Mutational analysis of an antibody Fv designed against a DUF2283 domain-containing protein

Target sequence: MHTYRRVRLTPSKEVIVVEENEPINPPDLEMWAVYNPKGERVGLYLSDEEAAAECLDRTKKAKKFQNGVKATKAKKKK

Starting Fv: VH: EVQLVESGAEVKKPGSSVKVSCKASGGDIYLNRITWVRQAPGQGLEWVGGFVLAINKRNYAQKFQGRVTITADESTSTAYMELTSLTSEDTAVYYCARENLAYPGEKPPWGQGTLVTVSS VL: DIQLTQSPSSLSASVGDRVTITCQASQDIRKSLNWYQQKPGKAPNLLIYDASKLITGVPSRFRGSGSGTDFTFTISSLQPEDIATYYCQQTREAPWTFGQGTRLEIK

The site was a largely hydrophobic surface of the DUF2283 domain-containing protein. It comprised strand residues Leu9, Thr10, Lys13, Leu29, Met31 and Leu44, loop residues Pro11, Pro26, Pro27, Asp28 and Leu46, and the helical Glu50. The starting Fv covered it with the three VH CDRs, while VH Lys57, VH Glu74 and two VL arginines formed salt bridges. Antibody residues are marked VH or VL and numbered sequentially along each chain, and unmarked residues belong to the target.

All structures and changes in binding came from computational prediction, with no laboratory measurement. Each round was compared with the parent sequence, the best design up to that point, and its mutations were kept only if it ranked higher.

(1) VH Ile55→Phe + VL Arg30→His altered a CDR-H2 residue that packed against Met31, Leu44 and Leu46, and a CDR-L1 residue that formed a salt bridge with Glu49. The pair was predicted to be severely damaging, and no reliable complex emerged. The ring may have been too bulky for this patch, or the loss of positive charge may have mattered.

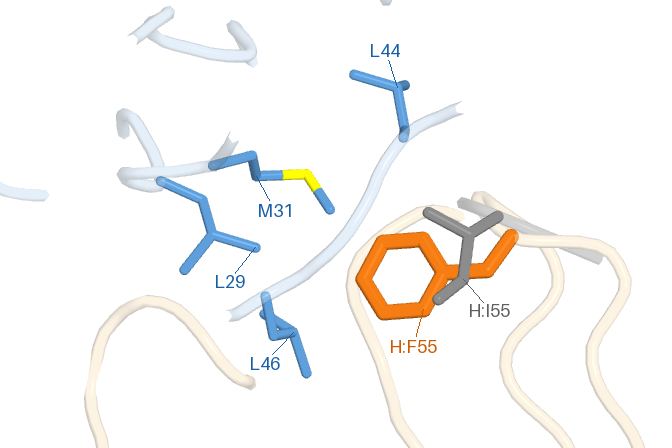
VH Ile55→Phe beside Leu29, Met31, Leu44 and Leu46, with the old side chain in gray, the new one in orange and target residues in blue. Each close-up shows one of several predicted models, with close polar atoms joined by dashes; a bond that most other predictions lack is treated as absent in the text.

(2) In VH Leu31→Tyr + VH Tyr103→Lys, the CDR-H1 leucine had rested on Leu9, Pro11 and Leu29, and the CDR-H3 tyrosine on Pro26 and Pro27. The variant ranked lower. Its binding mode was uncertain, but both mutations brought polar groups to nonpolar surfaces, a plausible cost.

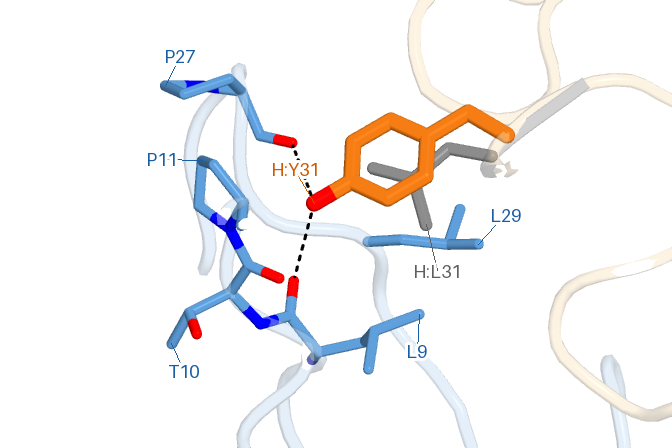
VH Leu31→Tyr with Leu9, Pro11 and Leu29.

(3) VH Tyr30→Ile + VH Tyr103→Phe replaced one tyrosine lying against Leu9 and Lys13 and another against the two prolines. Predicted affinity decreased. The Fv could not be placed with confidence, leaving no contacts to explain the result.

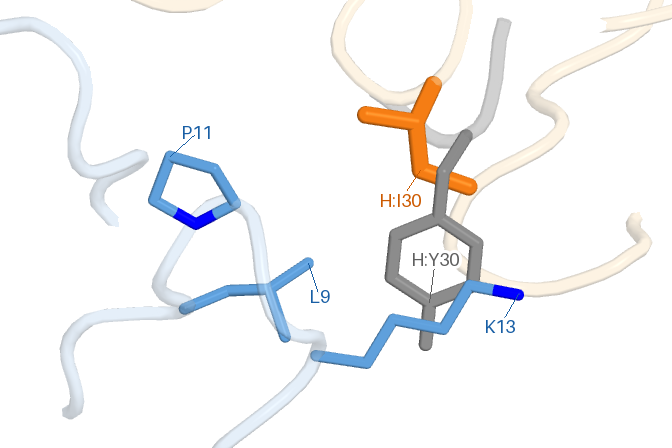
VH Tyr30→Ile near Leu9, Pro11 and Lys13.

(4) VH Leu31→Phe + VH Ile55→Ala enlarged the residue on Leu9, Pro11 and Leu29 and shortened the one on Met31, Leu44 and Leu46. The combination was predicted to be advantageous and became the parent sequence. VH Phe31 kept the leucine's partners and added Thr10 and Asp28. VH Ala55 only grazed its patch, but neighboring VH Ala54 now packed on Met31, while VH Ala102 loosened from Pro27. The broad ring probably covered the surface better, and a smaller side chain may have let CDR-H2 settle, although the two effects were not separated.

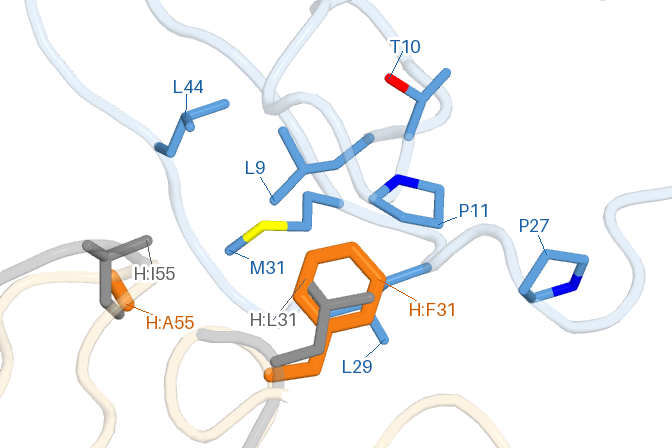
VH Leu31→Phe + VH Ile55→Ala with Leu9, Thr10, Pro11, Leu29, Met31 and Leu44.

(5) VH Ala102→Phe + VH Tyr103→Met changed adjacent CDR-H3 residues, the first skimming Pro26 through Leu29 and the second seated on Pro26 and Pro27. This was computed to be unfavorable. VH Phe102 reached Pro11, Pro27 and Leu29, but VH Met103 held no stable contact. VH Phe31 traded Thr10 and Leu29 for Lys13, and VH Ala54 left Met31. A new backbone hydrogen bond from VH Asn56 to Leu44 apparently did not make up for the disturbed packing.

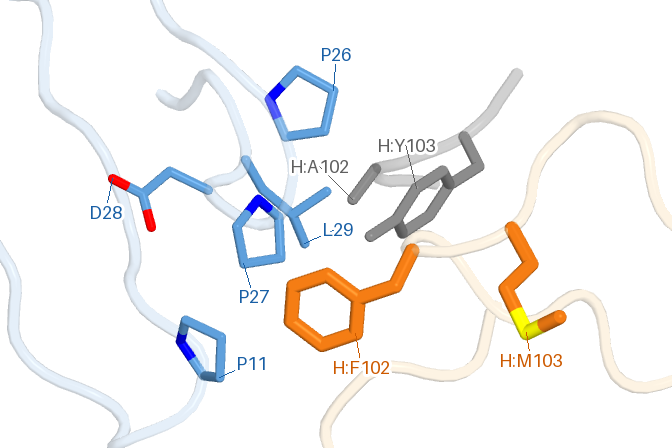
VH Ala102→Phe + VH Tyr103→Met beside Pro11, Pro26, Pro27 and Leu29.

(6) VH Phe31→Leu + VH Ala54→Lys withdrew the ring spanning Leu9 to Pro11, Asp28 and Leu29, and put a charge in place of the methyl group on Met31. The design ranked far lower and had no dependable binding mode. Reduced hydrophobic coverage and the cost of burying a lysine were both possible causes.

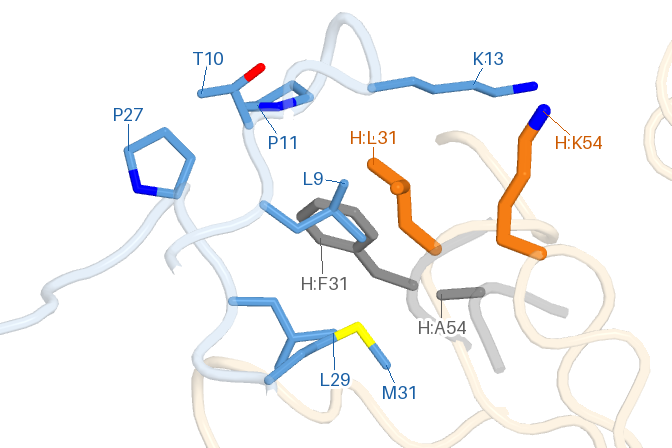
VH Phe31→Leu + VH Ala54→Lys overlaid on the parent's pose, with Leu9, Pro11, Leu29 and Met31.

(7) VH Ala54→Val + VH Ala55→Val enlarged two CDR-H2 alanines, one touching Met31 and the other only loosely meeting Met31, Leu44 and Leu46. Predicted affinity increased, and both valines entered the parent sequence. VH Val54 packed against Leu29 as well as Met31, and VH Val55 against Leu46. Compact, branched side chains seemed to fill this hydrophobic patch well enough to outweigh two losses, the packing of VH Val52 on Leu46 and the salt bridge from VH Lys57 to Glu50.

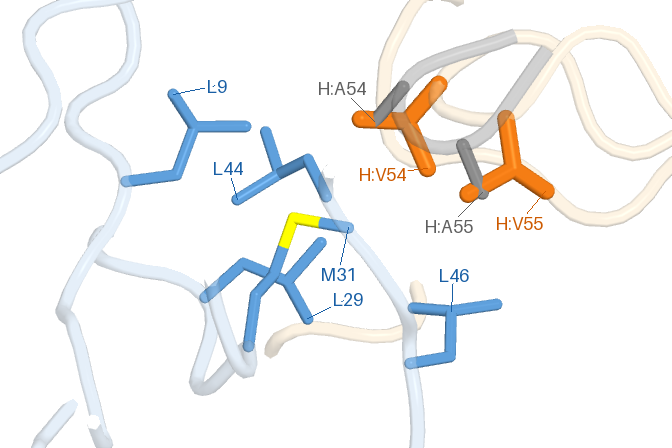
VH Ala54→Val + VH Ala55→Val with Leu29, Met31, Leu44 and Leu46.

(8) VH Lys57→Arg + VL Glu93→Ser involved a lysine now in marginal contact with Glu50 and a CDR-L3 glutamate with no consistent partner. The pair was predicted to be tolerated, without gain, and was not kept. VH Arg57 restored the salt bridge to Glu50, while VL Ser93 also stayed clear of the target. The ion pair probably added little because water competes for charges at an interface's edge.

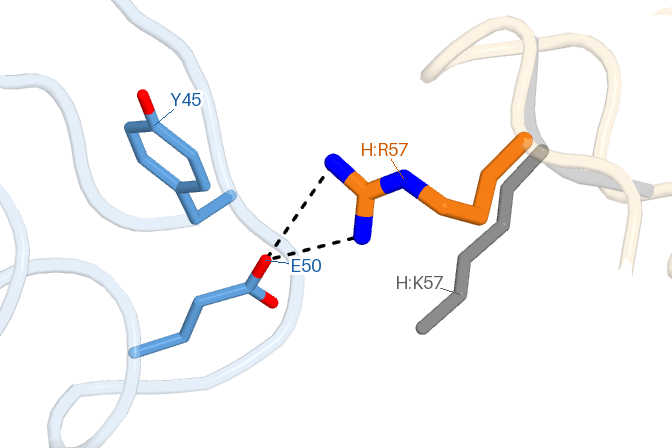
VH Lys57→Arg near Tyr45 and Glu50.

(9) In VH Leu101→Met + VH Ala102→Lys, the CDR-H3 leucine had packed on Leu29 and Leu46, and the alanine had brushed Pro26 through Leu29. These mutations were expected to hurt badly. VH Met101 kept both partners, VH Lys102 met Pro27, and VH Lys57 paired with Glu50. However, VH Phe31 lost Thr10, and both it and VH Val54 lost Leu29. As in round 5, a longer residue at VH 102 may have crowded the central packing.

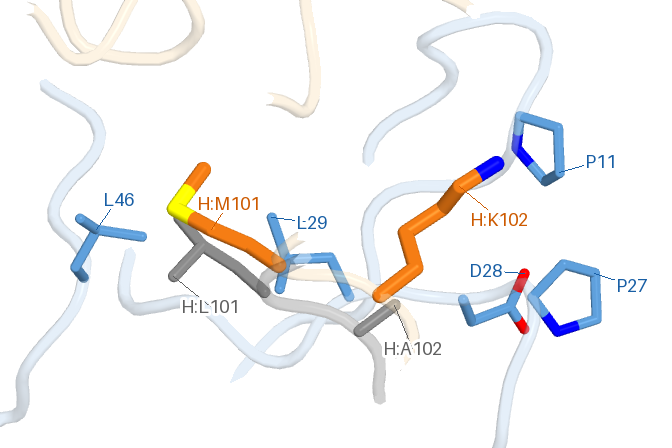
VH Leu101→Met + VH Ala102→Lys with Pro27, Asp28, Leu29 and Leu46.

(10) VH Asp28→Glu + VH Tyr30→Phe lengthened a CDR-H1 acid that scarcely reached Pro11 and removed the hydroxyl from the ring on Lys13. The ranking was essentially unchanged, so the parent sequence stood. VH Glu28 made no lasting contact and VH Phe30 still lay against Lys13, suggesting that the hydroxyl was dispensable.

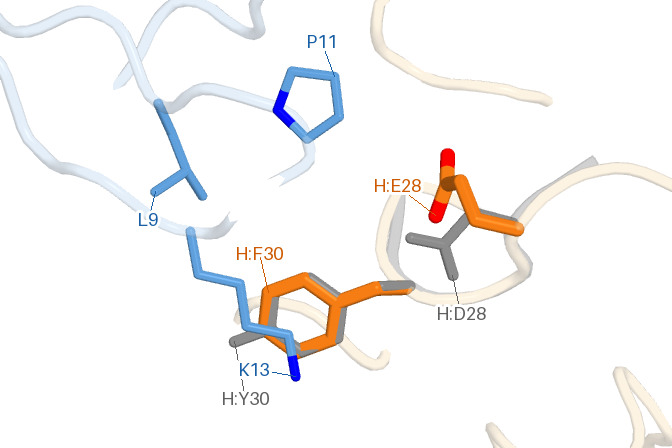
VH Asp28→Glu + VH Tyr30→Phe near Leu9, Pro11 and Lys13.

(11) VH Phe31→Leu + VH Tyr103→Trp exchanged the ring covering Leu9, Thr10, Pro11 and Leu29, and the one covering Pro26 and Pro27. Predicted affinity decreased sharply. VH Leu31 made only glancing contacts, VH Trp103 held Pro26 alone, and VH Val54 lost Leu29. VL Arg30 and VL Arg92 formed salt bridges with Glu49, but these seemed a poor substitute for hydrophobic packing.

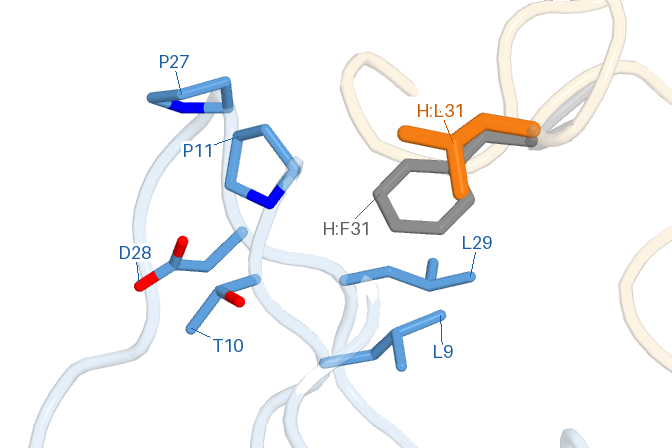
VH Phe31→Leu with Leu9, Thr10, Pro11 and Leu29.

(12) VH Tyr30→Phe + VH Tyr103→Arg altered the tyrosines resting on Lys13 and on the proline pair. The result was computed to be neutral and was not carried forward. VH Phe30 retained Lys13, VH Arg103 touched only Pro26, and VH Leu101 lost Leu29. An aromatic ring at VH 103 thus appeared nonessential, though the contacts did not reveal why these losses were tolerated.

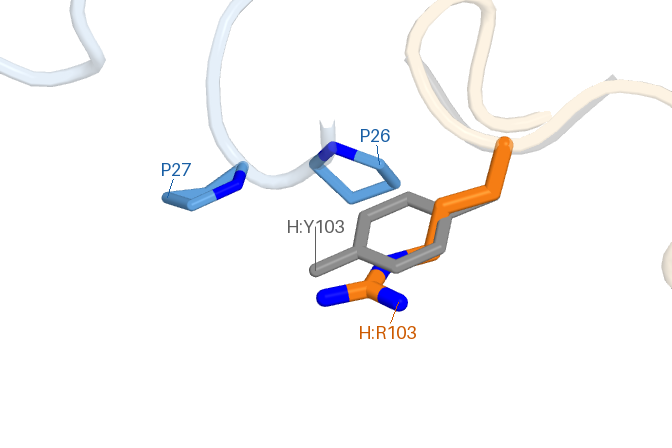
VH Tyr103→Arg beside Pro26 and Pro27.

(13) VH Val54→Phe + VH Ala102→Ile added bulk to the valine on Leu29 and Met31 and to the alanine bordering Pro26 through Leu29. The variant was computed to be highly unfavorable and yielded no trustworthy complex. Both positions faced Leu29, where either larger side chain may have lacked room.

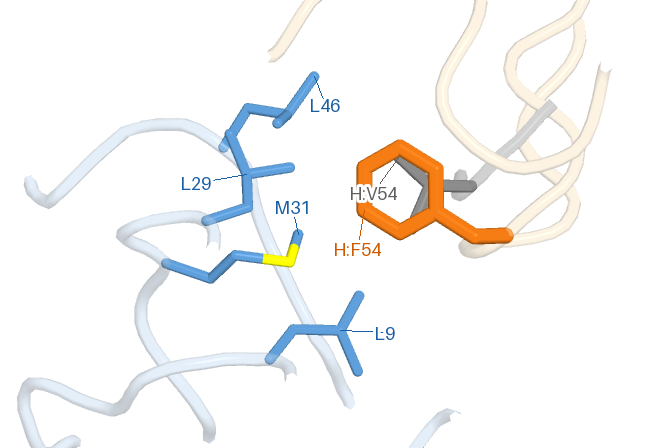
VH Val54→Phe with Leu9, Leu29, Met31 and Leu46.

(14) VH Tyr30→Trp + VH Phe31→Gly enlarged the ring on Lys13 and removed the side chain on Leu9, Thr10, Pro11 and Leu29. It ranked much lower than the parent sequence. VH Trp30 spread over Leu9, Pro11 and Lys13, and VH Ala102 met Pro27, but VH Gly31 had no steady partner. VH Val55 lost Leu46 and VH Leu101 lost Leu29. A larger neighbor apparently could not stand in for the phenylalanine.

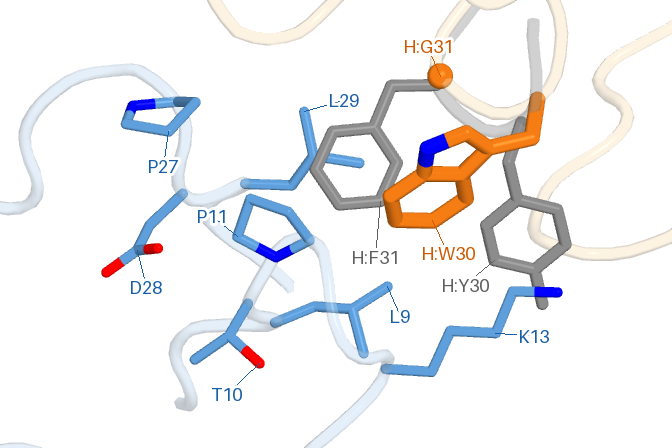
VH Tyr30→Trp + VH Phe31→Gly with Leu9, Thr10, Pro11, Lys13 and Leu29.

(15) VH Tyr30→Phe + VH Val54→Leu modified the residues lying against Lys13 and against Leu29 and Met31, respectively. The pair was expected to hurt. VH Phe30 kept its contact, but VH Leu54 held only Met31, and VH Phe31 slipped from Thr10 and Leu29, despite added contacts elsewhere with Pro27, Glu49 and Glu50. Because VH Phe30 had been tolerated twice, the longer leucine was the likelier cause.

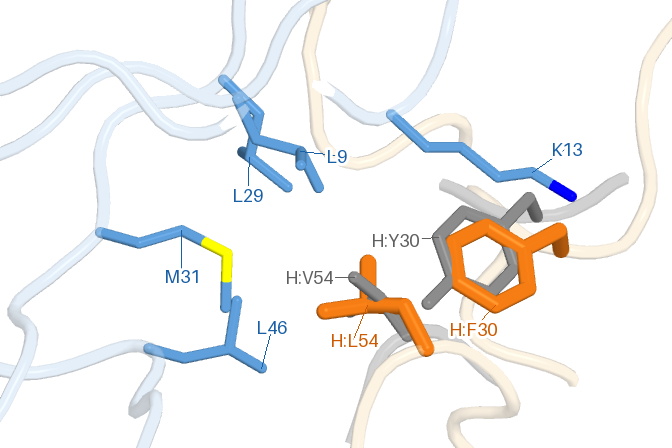
VH Tyr30→Phe + VH Val54→Leu with Lys13, Leu29 and Met31.

(16) In VH Tyr30→Trp + VH Lys57→His, the tyrosine had packed on Lys13 and the lysine had lightly touched Glu50. The mutations were predicted to be damaging. VH Trp30 remained on Lys13, whereas VH His57 made no persistent contact. So small a change in contacts did not account for the decline, though the indole's bulk or the lost charge may have contributed.

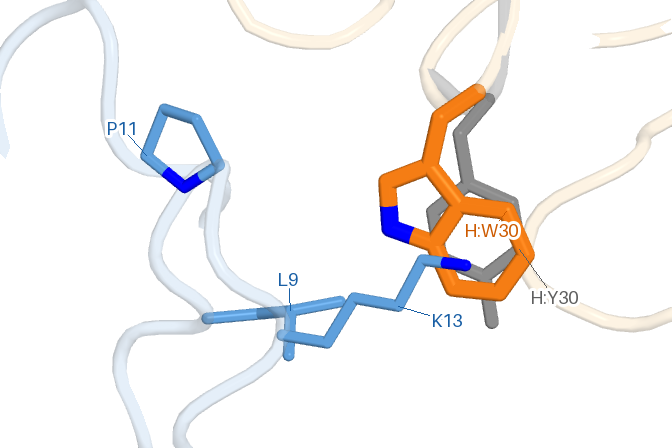
VH Tyr30→Trp near Leu9, Pro11 and Lys13.

(17) VH Tyr30→Gln + VH Tyr103→Asp replaced the rings on Lys13 and on Pro26 and Pro27 with smaller polar groups. Predicted affinity decreased. VH Gln30 packed on Pro11 and hydrogen-bonded to its backbone, VH Asp103 kept only Pro26, and VL Arg92 paired with Glu49. Meanwhile VH Val54 lost both partners, and framework residue VH Glu74 lost its salt bridge to Lys13. The new polar contacts probably did not repay this wider loosening.

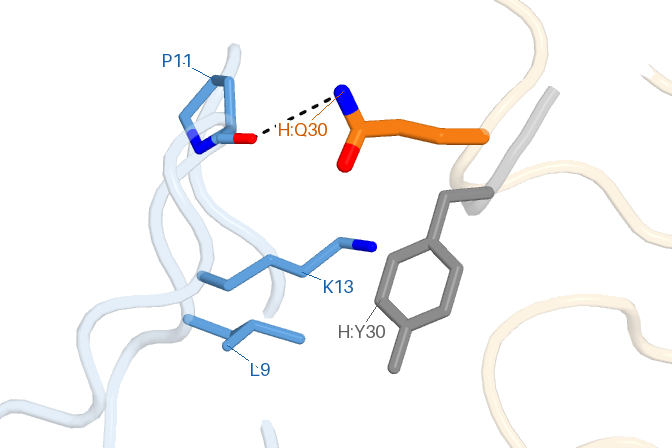
VH Tyr30→Gln near Leu9, Pro11 and Lys13.

(18) VH Tyr30→Phe + VH Phe31→Leu changed the adjacent rings, one on Lys13 and the other on Leu9, Thr10, Pro11 and Leu29. The variant ranked lower. VH Phe30 preserved its contact and VL Arg30 paired with Glu49, but VH Leu31 merely grazed Leu9, Pro27 and Leu29, and VH Val54 again lost Leu29. Given the earlier tolerance of VH Phe30, the leucine was probably responsible.

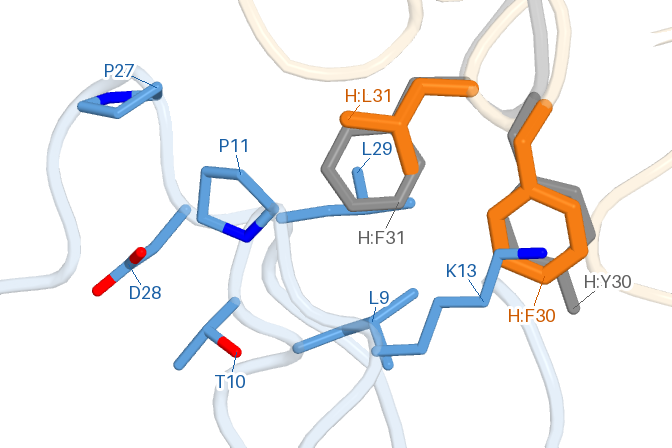
VH Tyr30→Phe + VH Phe31→Leu with Leu9, Pro11, Lys13 and Leu29.

The best design overall was that of round 7, carrying VH Leu31→Phe + VH Ala54→Val + VH Ile55→Val. It ranked far higher than the starting Fv, and its interface was predicted with moderate confidence.

Final Fv: VH: EVQLVESGAEVKKPGSSVKVSCKASGGDIYFNRITWVRQAPGQGLEWVGGFVLVVNKRNYAQKFQGRVTITADESTSTAYMELTSLTSEDTAVYYCARENLAYPGEKPPWGQGTLVTVSS VL: DIQLTQSPSSLSASVGDRVTITCQASQDIRKSLNWYQQKPGKAPNLLIYDASKLITGVPSRFRGSGSGTDFTFTISSLQPEDIATYYCQQTREAPWTFGQGTRLEIK

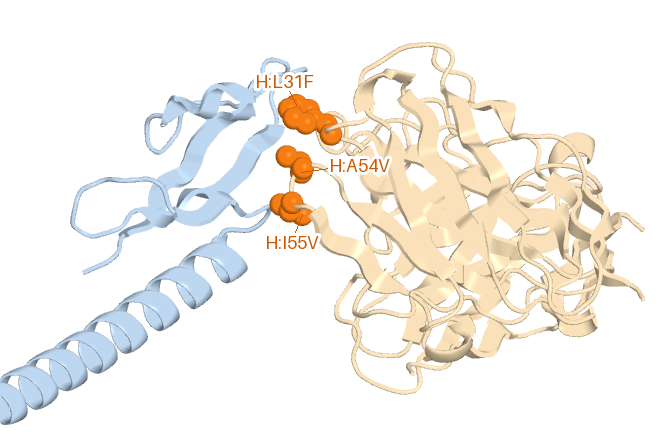
The final complex, with the target in pale blue, the Fv in pale orange and side chains that differ from the start as orange spheres.

The predictions favored close hydrophobic packing around Leu29, supplied by all three VH loops. At VH 31 they preferred phenylalanine, spanning Leu9, Thr10, Pro11 and Leu29. They favored compact valines at VH 54 and 55, against Leu29, Met31 and Leu46, with VH Leu101 on Leu29 and Leu46 and a small alanine beside it at VH 102. Tyrosine or phenylalanine suited VH 30, against Lys13, which also paired with VH Glu74. Tyrosine at VH 103 covered Pro26 and Pro27, although arginine was tolerated.

Because mutations came in pairs, these assignments remained inferences. On that basis, the predictions argued against shrinking VH 31, enlarging VH 102, placing anything larger than valine at VH 54 or a ring at VH 55, and giving up central packing for peripheral salt bridges to Glu49 or Glu50.